Tuning a minibinder against a Peniophora DUF6593 protein

The target is a DUF6593 domain-containing protein from an unclassified Peniophora fungus, and the sequence here may be a single domain of it.

Target sequence: MRLEVSQPREGTTLIVDEFRTASYTITPVKNAENMSVIMKTGQSGEEVIAKFDFRTLRADRFWLHGKELDISKYLEKKAFSSTRTFMTAHGRTYSWAPAGVSSLVLRNNGGWEIGRSHNASRGIMGKEKHGAYIEIDDYDDLFQDLDELVITFAYIKERERRDRGA

Starting minibinder, 88 residues: NDEEREELLDAAGEAARELIKEYAPGKAFKIEGESMTFVDDGLLVTMILKVAAKPNDPNYTIIYVKIYFYPDGEKVKKTVTITKIEKN

Backbone model:
């Protein structure tokens, strides 16, 4: 499965699967620019599935389906590594790890690559021009976890952006 | 140079993923190891891949791959070669 990643307007990220069965909009909250909301649009309508509060000199706040979680425990970072690990509501463990400067690699608990993100490319290093996207391999029950894969990806990318901009 | 090295490692990972899609469509893979060395005016990445029908499958094949990146004008070209295949 391929998920197209775009920014239809400043501050807003749109993630749409290639079959258009679901879409995700990451939008800043009006008059609260450190807060973002993830809305999923699917067959059964629209739902807020996550909220982030990006904070300075304090831990970020995070809500998953309206329940506040400790982001440092939910999306754990190992010592001496940029790898972040999480367990979904379905009990499956995944990690996002940087690959080079621009990519994130999604691995399962056994270290098998099950997905990879690609930032937009201008055709450097033998790469062709393309928009940003996420590849997610189609293995048993992986799509049950799609929401949390998108939520964790979105958090990591926005945290990185804010850390560079700060 | 460090930035260029990281971009080439990313490109090597992408090339390995594309190779598995072509060589063993529908199969899962895991990078067990990789190394990088300078050869002539290019960069040689060697990789050891596990390939199986599903992630975490104890029945896997080990594939040894060489990915050679070399300059061609302002562009970088690559060659991808399977050098060894070991069945479990």
């Amino acid at each position: 499965m391929r998920l197209e990643v775009s920014q239809p307007r400043e501050g807003t990220t749109l993630i749409v699967d290639e079959f258009r069965t679901a879409s995700y909009t990451i939008t800043p909250v009006k008059n609260a620019e450190n807060m973002s909301v993830i809305m999923k649009t699917g067959q059964s309508g629209e739902e807020v599935i996550a909220k982030f509060d990006f904070r300075t000199l304090r831990a970020d706040r995070f809500w998953l389906h309206g329940k506040e979680l400790d982001i440092s425990k939910y999306l754990e970072k190992k010592a001496f590594s940029s790898t972040r690990t999480f367990m979904t509501a379905h009990g499956r463990t995944y990690s996002w790890a940087p690959a080079g400067v621009s990519s994130l690699v999604l691995r399962n608990n056994g270290g098998w690559e099950i997905g990879r993100s690609h930032n937009a490319s201008r055709g450097i290093m033998g790469k062709e021009k393309h928009g940003a996207y996420i590849e997610i391999d189609d293995y048993d029950d992986l799509f049950q976890d799609l929401d949390e894969l998108v939520i964790t990806f979105a958090y990591i990318k926005e945290r990185e952006r804010r850390d560079r901009g700060a | 140079n460090d930035e260029e090295r990281e971009e080439l490692l990313d490109a090597a990972g992408e090339a390995a993923r594309e190779l598995i899609k072509e060589y063993a469509p529908g199969k899962a893979f895991k990078i067990e190891g990789e190394s990088m060395t300078f050869v002539d005016d290019g960069l040689l990445v060697t990789m050891i891949l596990k390939v199986a029908a599903k992630p975490n499958d104890p029945n896997y094949t080990i594939i040894y791959v060489k990915i050679y990146f070399y300059p061609d004008g302002e562009k970088v070209k690559k060659t991808v070669t399977i050098t060894k295949i070991e069945k479990n």

The site spans strands and loops of the target, including aromatic Trp112 and Tyr139, acidic Glu113, Glu135 and Asp137, and Arg116 and His118. The binder meets it mainly with its first helix, first two strands and nearby loops.

All structures and binding changes here are computed, not measured in the lab. Each trial mutates the parent sequence, meaning the best binder so far.

Trial 1. Problem: Binder loop residue Lys54 only grazes target Trp112. Does K54N make a better, worse or equivalent binder? Solution: A far worse one, by prediction. Asn54 brushes target Trp112 and Tyr139, while binder Asn56 loses its hydrogen bond to target Asn108. The mutation may unsettle the loop, and it is dropped.

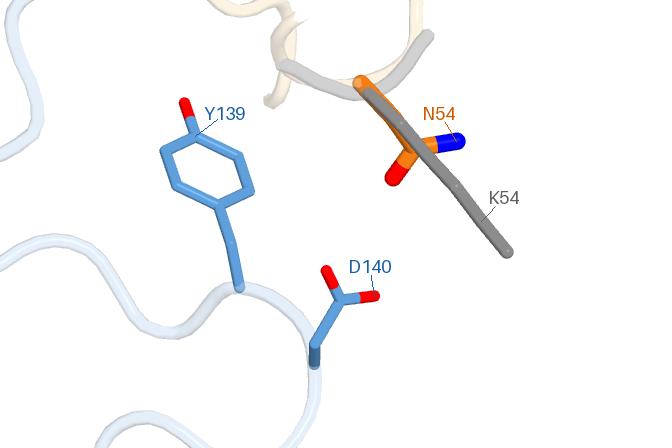
K54N, with the old side chain in gray, the new one in orange, and target Tyr139 and Asp140 in blue. Dashes in these pictures mark polar contacts in a single prediction; some don't hold up in repeat predictions, and the text doesn't count them.

Trial 2. Problem: In the same binder loop, Pro55 rests against target Trp112 and Tyr139. Does P55I undermine that fit? Solution: Yes, predicted binding falls sharply. Ile55 keeps those partners and reaches target Asn108, but binder Asn56 loses its hydrogen bond to Trp112. Proline restricts the backbone, which may hold its neighbor in position, and it stays.

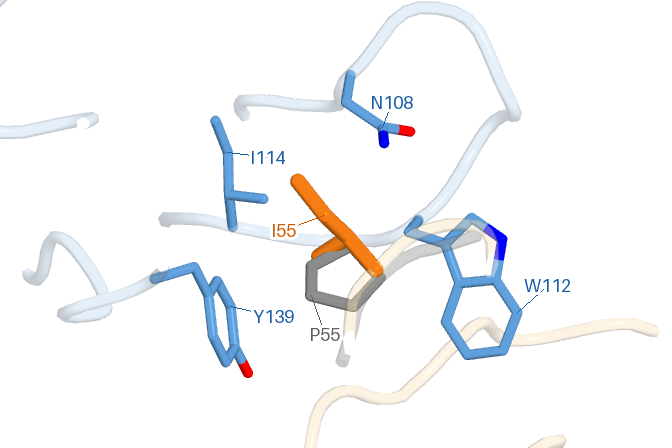
P55I beside target Asn108, Trp112, Ile114 and Tyr139.

Trial 3. Problem: On the binder's strands, Phe29 lies against target Glu113 and pairs with its backbone, Lys30 hydrogen-bonds to the target's Gly110 backbone and contacts Gly111 and Trp112, and Ala52 also meets Trp112. What is the expected effect of F29I, K30V and A52L? Solution: Binding is expected to diminish greatly. No reliable binding arrangement emerges, so blame cannot be assigned, and all three are discarded.

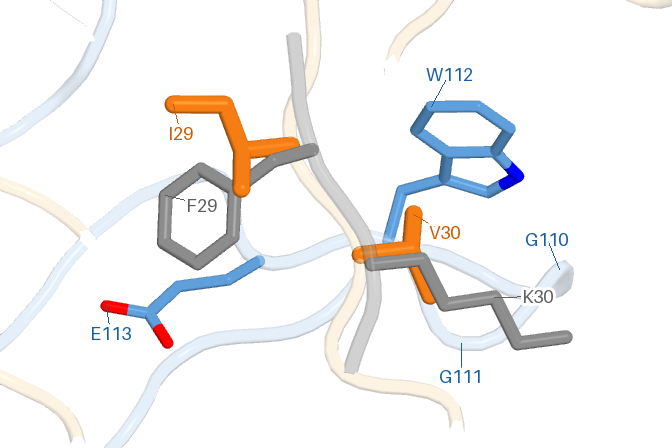
K30V and F29I laid onto the parent's pose, near target Gly110, Gly111, Trp112 and Glu113.

Trial 4. Problem: Binder Glu4, in the first helix, has no steady partner, whereas Lys30 and Pro55 both lean on target Trp112. How is binding affected by E4N, K30L and P55Y? Solution: Very negatively, in the prediction. The binder cannot be placed with confidence, perhaps because the surface around Trp112 is reshaped. The parent sequence stands.

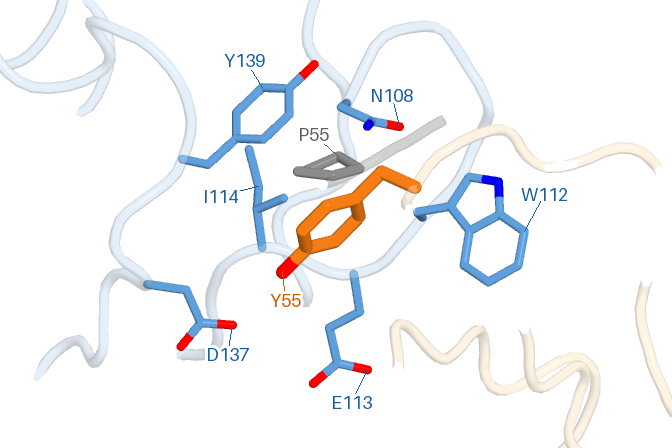
P55Y with nearby target residues, including Asn108, Trp112 and Tyr139.

Trial 5. Problem: Along the binder's first helix, Glu3 skims target Val101, Glu6 contacts target Gly100, and Arg17 forms salt bridges with target Glu113, Glu135 and Asp137. Would binding suffer with E3L, E6A and R17F? Solution: Yes, it is predicted to suffer badly, and the set is dropped. The complex becomes uncertain. Removing a positive charge from an acidic patch is a plausible cause, though R17F is not tested alone.

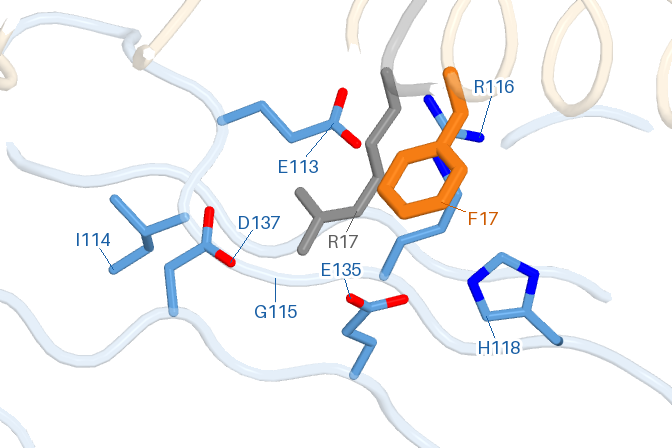
R17F with target residues including Glu113, Glu135 and Asp137.

Trial 6. Problem: Binder Glu6 contacts target Gly100, Val51 on the binder's second strand grazes target Trp112, and binder Pro55 meets Trp112 and Tyr139. Is the design better, worse or equivalent with E6V, V51Y and P55I? Solution: Far worse, as modelled, with no dependable pose. P55I is damaging alone and may be enough to explain this. None is kept.

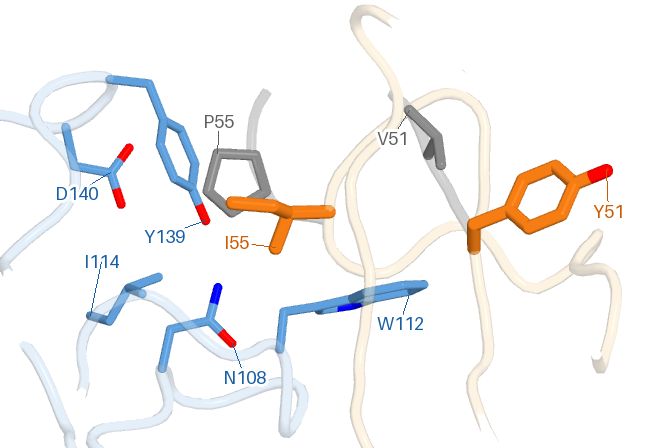
P55I and V51Y with target residues including Trp112, Tyr139 and Asp140.

Trial 7. Problem: Gly13 in the binder's first helix barely reaches target Arg116, while binder Arg17 bridges the acidic patch and Phe29 lies on target Glu113. Do G13E, R17K and F29W undermine the parent sequence? Solution: Yes, severely, by prediction, so it stays unchanged. No convincing pose remains, even though lysine keeps the charge and tryptophan is still aromatic. This trial cannot separate the three effects.

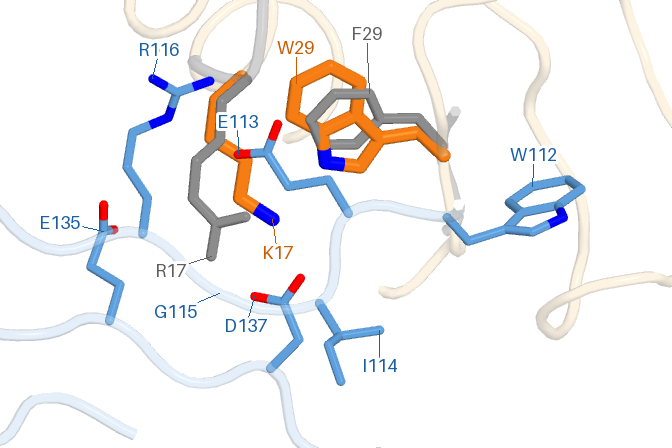
R17K and F29W laid onto the parent's pose, with target residues including Glu113, Glu135 and Asp137.

Trial 8. Problem: Binder Phe29 meets target Glu113 through both packing and a backbone hydrogen bond. What should we expect from F29E? Solution: Much weaker predicted binding, with no trustworthy placement. Replacing a nonpolar ring with a negative charge beside Glu113 probably costs packing and adds repulsion. Phe29 stays.

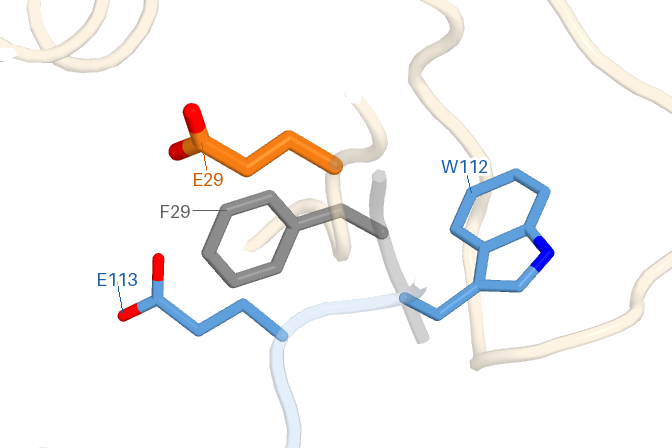
F29E beside target Trp112 and Glu113.

Trial 9. Problem: Lys87, on the binder's fourth strand, makes no lasting target contact. How does K87T affect binding? Solution: Hardly at all, in the prediction, and it is not adopted. Thr87 also lacks a partner. Elsewhere, binder Glu14 loses its packing on target His118 and its salt bridge to target Lys127, which suggests those contacts contribute little.

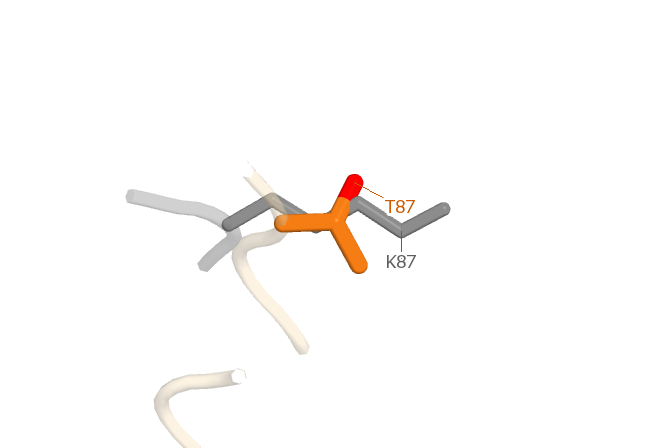
K87T, with no target residue close enough to be drawn.

Trial 10. Problem: Binder Gly13 makes only glancing contact with target Arg116. Would binding suffer with G13E alone? Solution: Yes, computed binding suffers heavily, and glycine stays. Although glutamate could in principle pair with arginine, the binder finds no settled position. There may be no room for a side chain here.

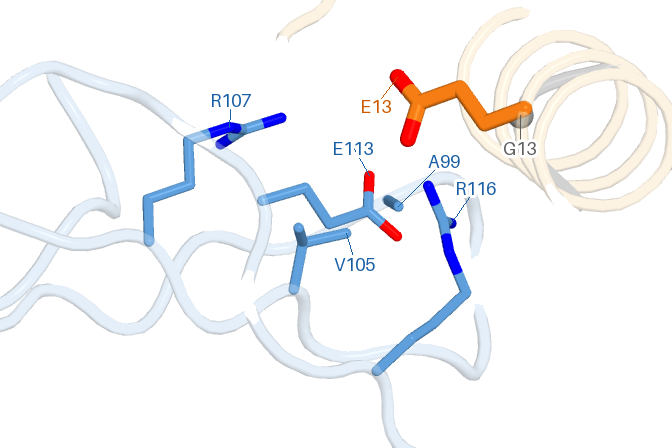
G13E laid onto the parent's pose, with target residues including Ala99, Glu113 and Arg116.

Trial 11. Problem: G13D puts a shorter acid at the same binder position near target Arg116. Better, worse or equivalent? Solution: Far worse, by prediction, and again without a reliable pose. Shortening the acid is no rescue, so crowding, unwelcome negative charge or both may be responsible. Gly13 is retained.

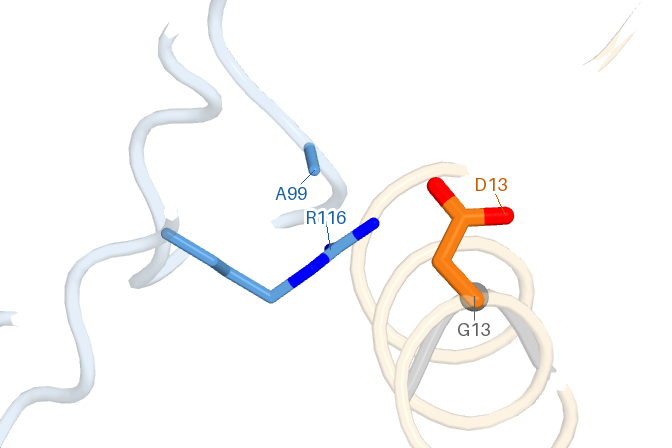
G13D laid onto the parent's pose, near target Ala99 and Arg116.

Trial 12. Problem: Binder loop residue Lys27 hydrogen-bonds through its backbone to target Tyr139, while Gly33 and Phe38 in the binder's first strand have no steady target contact. Do K27H, G33E and F38E undermine what already works? Solution: No, they build on it: predicted binding improves, and all three enter the parent sequence. His27 only brushes Tyr139 and neither glutamate engages the target, so the contacts do not explain the gain.

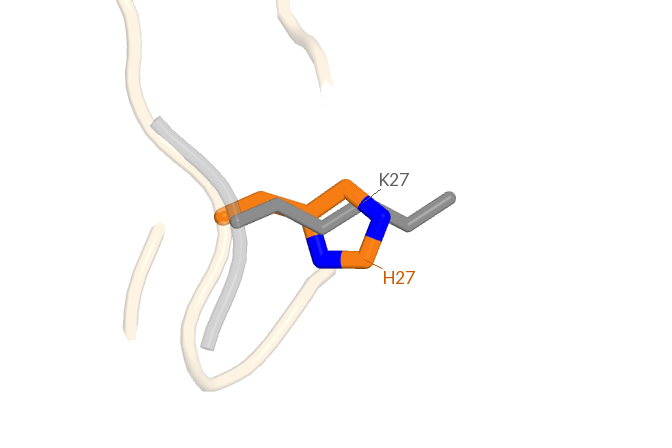
K27H, with no target residue near enough to be shown.

Trial 13. Problem: Binder Phe29 still packs and pairs with target Glu113. What is the expected effect of F29Y? Solution: Binding is expected to diminish, so phenylalanine stays. Tyr29 keeps both interactions and adds a hydrogen bond to Glu113. That bond may not repay the cost of taking the hydroxyl away from water.

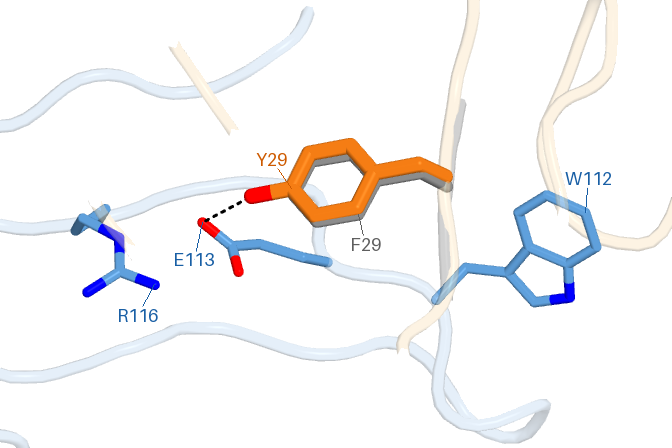
F29Y beside target Trp112, Glu113 and Arg116.

Trial 14. Problem: F29Q swaps the binder's ring against target Glu113 for a neutral amide. How is binding affected? Solution: Very negatively, as computed, and the mutation is dropped. Gln29 keeps the backbone bond but loses the packing. The binder's helix also loses contacts with target Gly100, Ser103 and His118, suggesting that the ring helps seat the wider interface.

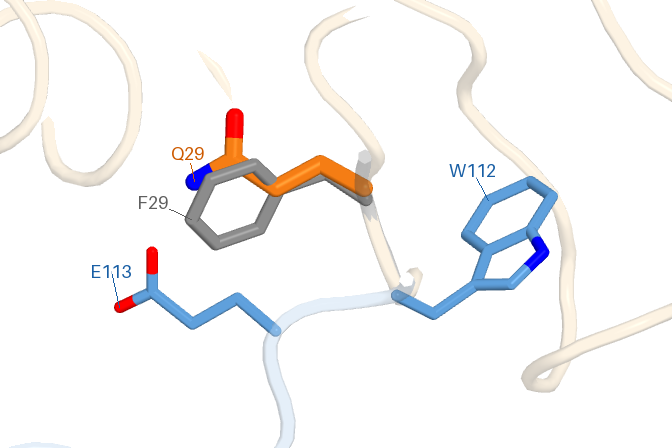
F29Q beside target Trp112 and Glu113.

Trial 15. Problem: Asp10 in the binder's helix contacts target Ala99 and Gly100, hydrogen-bonds to Ser103 and forms a salt bridge with Arg116. Binder Ala28 meets target Trp112 and Tyr139, and binder Phe29 meets Glu113. Would binding suffer with D10Y, A28P and F29Y? Solution: Yes, greatly, by prediction, and none is kept. The pose is unresolved. F29Y hurts alone, while losing the aspartate's charge and putting proline in a strand may add to the harm.

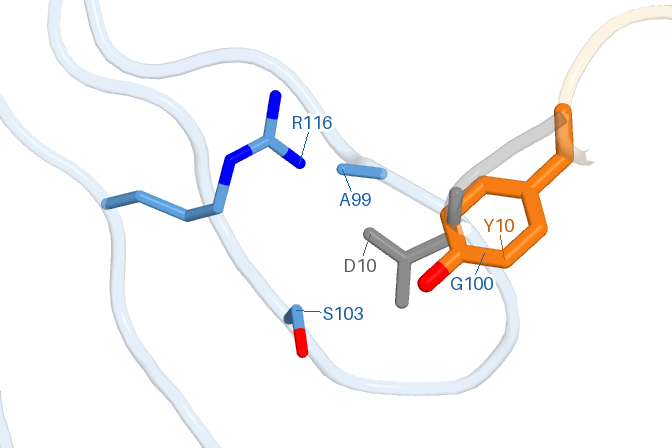
D10Y beside target Ala99, Gly100, Ser103 and Arg116.

Trial 16. Problem: Binder loop residue Asn56 hydrogen-bonds to target Asn108 and Trp112. Is N56A better, worse or equivalent? Solution: Far worse, as modelled, so Asn56 stays. Alanine merely grazes Trp112, and binder Glu14 loses its hydrogen bond to target His118. New backbone bonds from binder Gly26 and His27 to target Tyr139 apparently cannot replace the polar anchor.

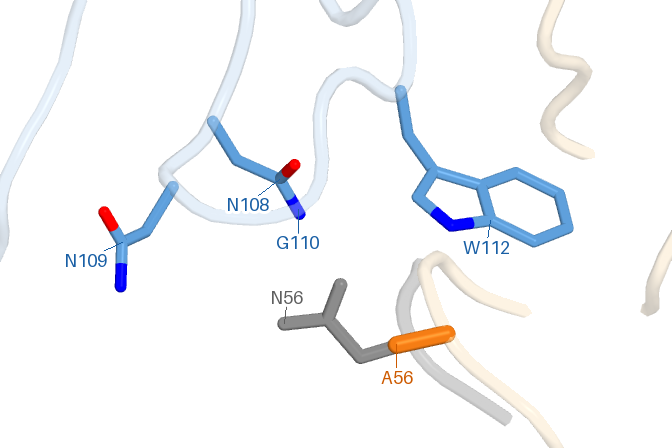
N56A beside target Asn108, Asn109, Gly110 and Trp112.

Trial 17. Problem: Glu14 in the binder's first helix rests on target His118 and hydrogen-bonds to it. Does the charge reversal E14R undermine this? Solution: No, predicted binding improves, and E14R joins the parent sequence. Arg14 hydrogen-bonds to target Ser103, His118 and the Ser117 backbone, and lies against Arg116 and His118. Binder His27 also gains a backbone bond to target Tyr139. Arginine's reach and hydrogen-bond donors probably suit this polar surface.

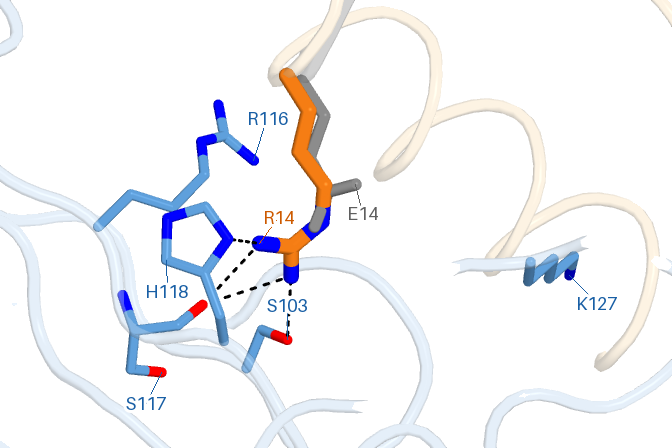
E14R among target Ser103, Arg116, Ser117, His118 and Lys127.

Trial 18. Problem: Binder Asn56 now hydrogen-bonds to target Asn108, Asn109 and Trp112. What should we expect from N56D? Solution: Essentially no change in predicted binding, so the parent sequence stands. Asp56 keeps the bonds to Asn108 and Trp112 but not Asn109. Set beside N56A, this suggests that a short hydrogen-bond acceptor matters more than its charge.

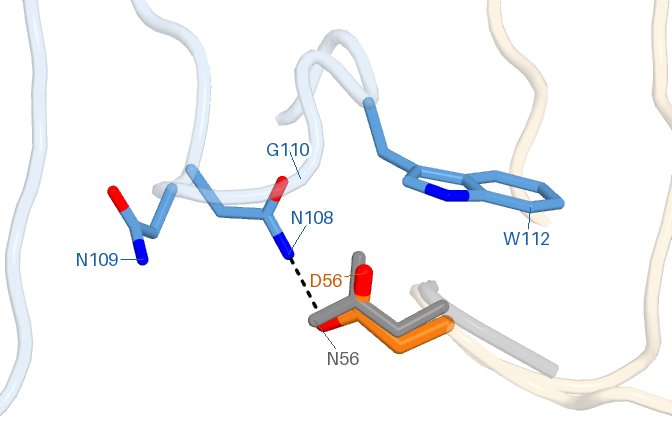
N56D beside target Asn108, Asn109, Gly110 and Trp112.

The best design is the one from trial 17. It carries E14R, K27H, G33E and F38E and is predicted to bind far better than the start, with a confidently modelled interface.

Final sequence: NDEEREELLDAAGRAARELIKEYAPGHAFKIEEESMTEVDDGLLVTMILKVAAKPNDPNYTIIYVKIYFYPDGEKVKKTVTITKIEKN

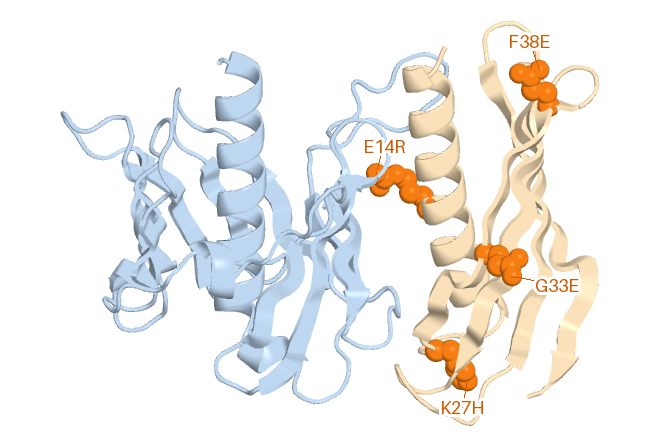
The final complex, with the target in pale blue, the binder in pale orange and side chains that differ from the start as orange spheres.

What does this target want? On the binder's helix, the predictions favor arginine at 14, reaching target Ser103 and His118, and glycine over an acid at 13. Binder Asp10 complements target Arg116, while binder Arg17 and Lys21 meet the acidic patch, though no trial isolates these pairings.

Around target Trp112 and Tyr139, the predictions favor keeping the binder's Lys54, which ends up paired with target Asp140, along with rigid Pro55 and asparagine or aspartate at 56. Binder Ala28, Lys30, Lys50 and Ala52 complete the packing, and position 29 does best with phenylalanine's nonpolar ring against target Glu113. They argue against polar replacements at 29, acids at 13 and loop mutations that cost position 56 its hydrogen bonds to target Asn108 or Trp112.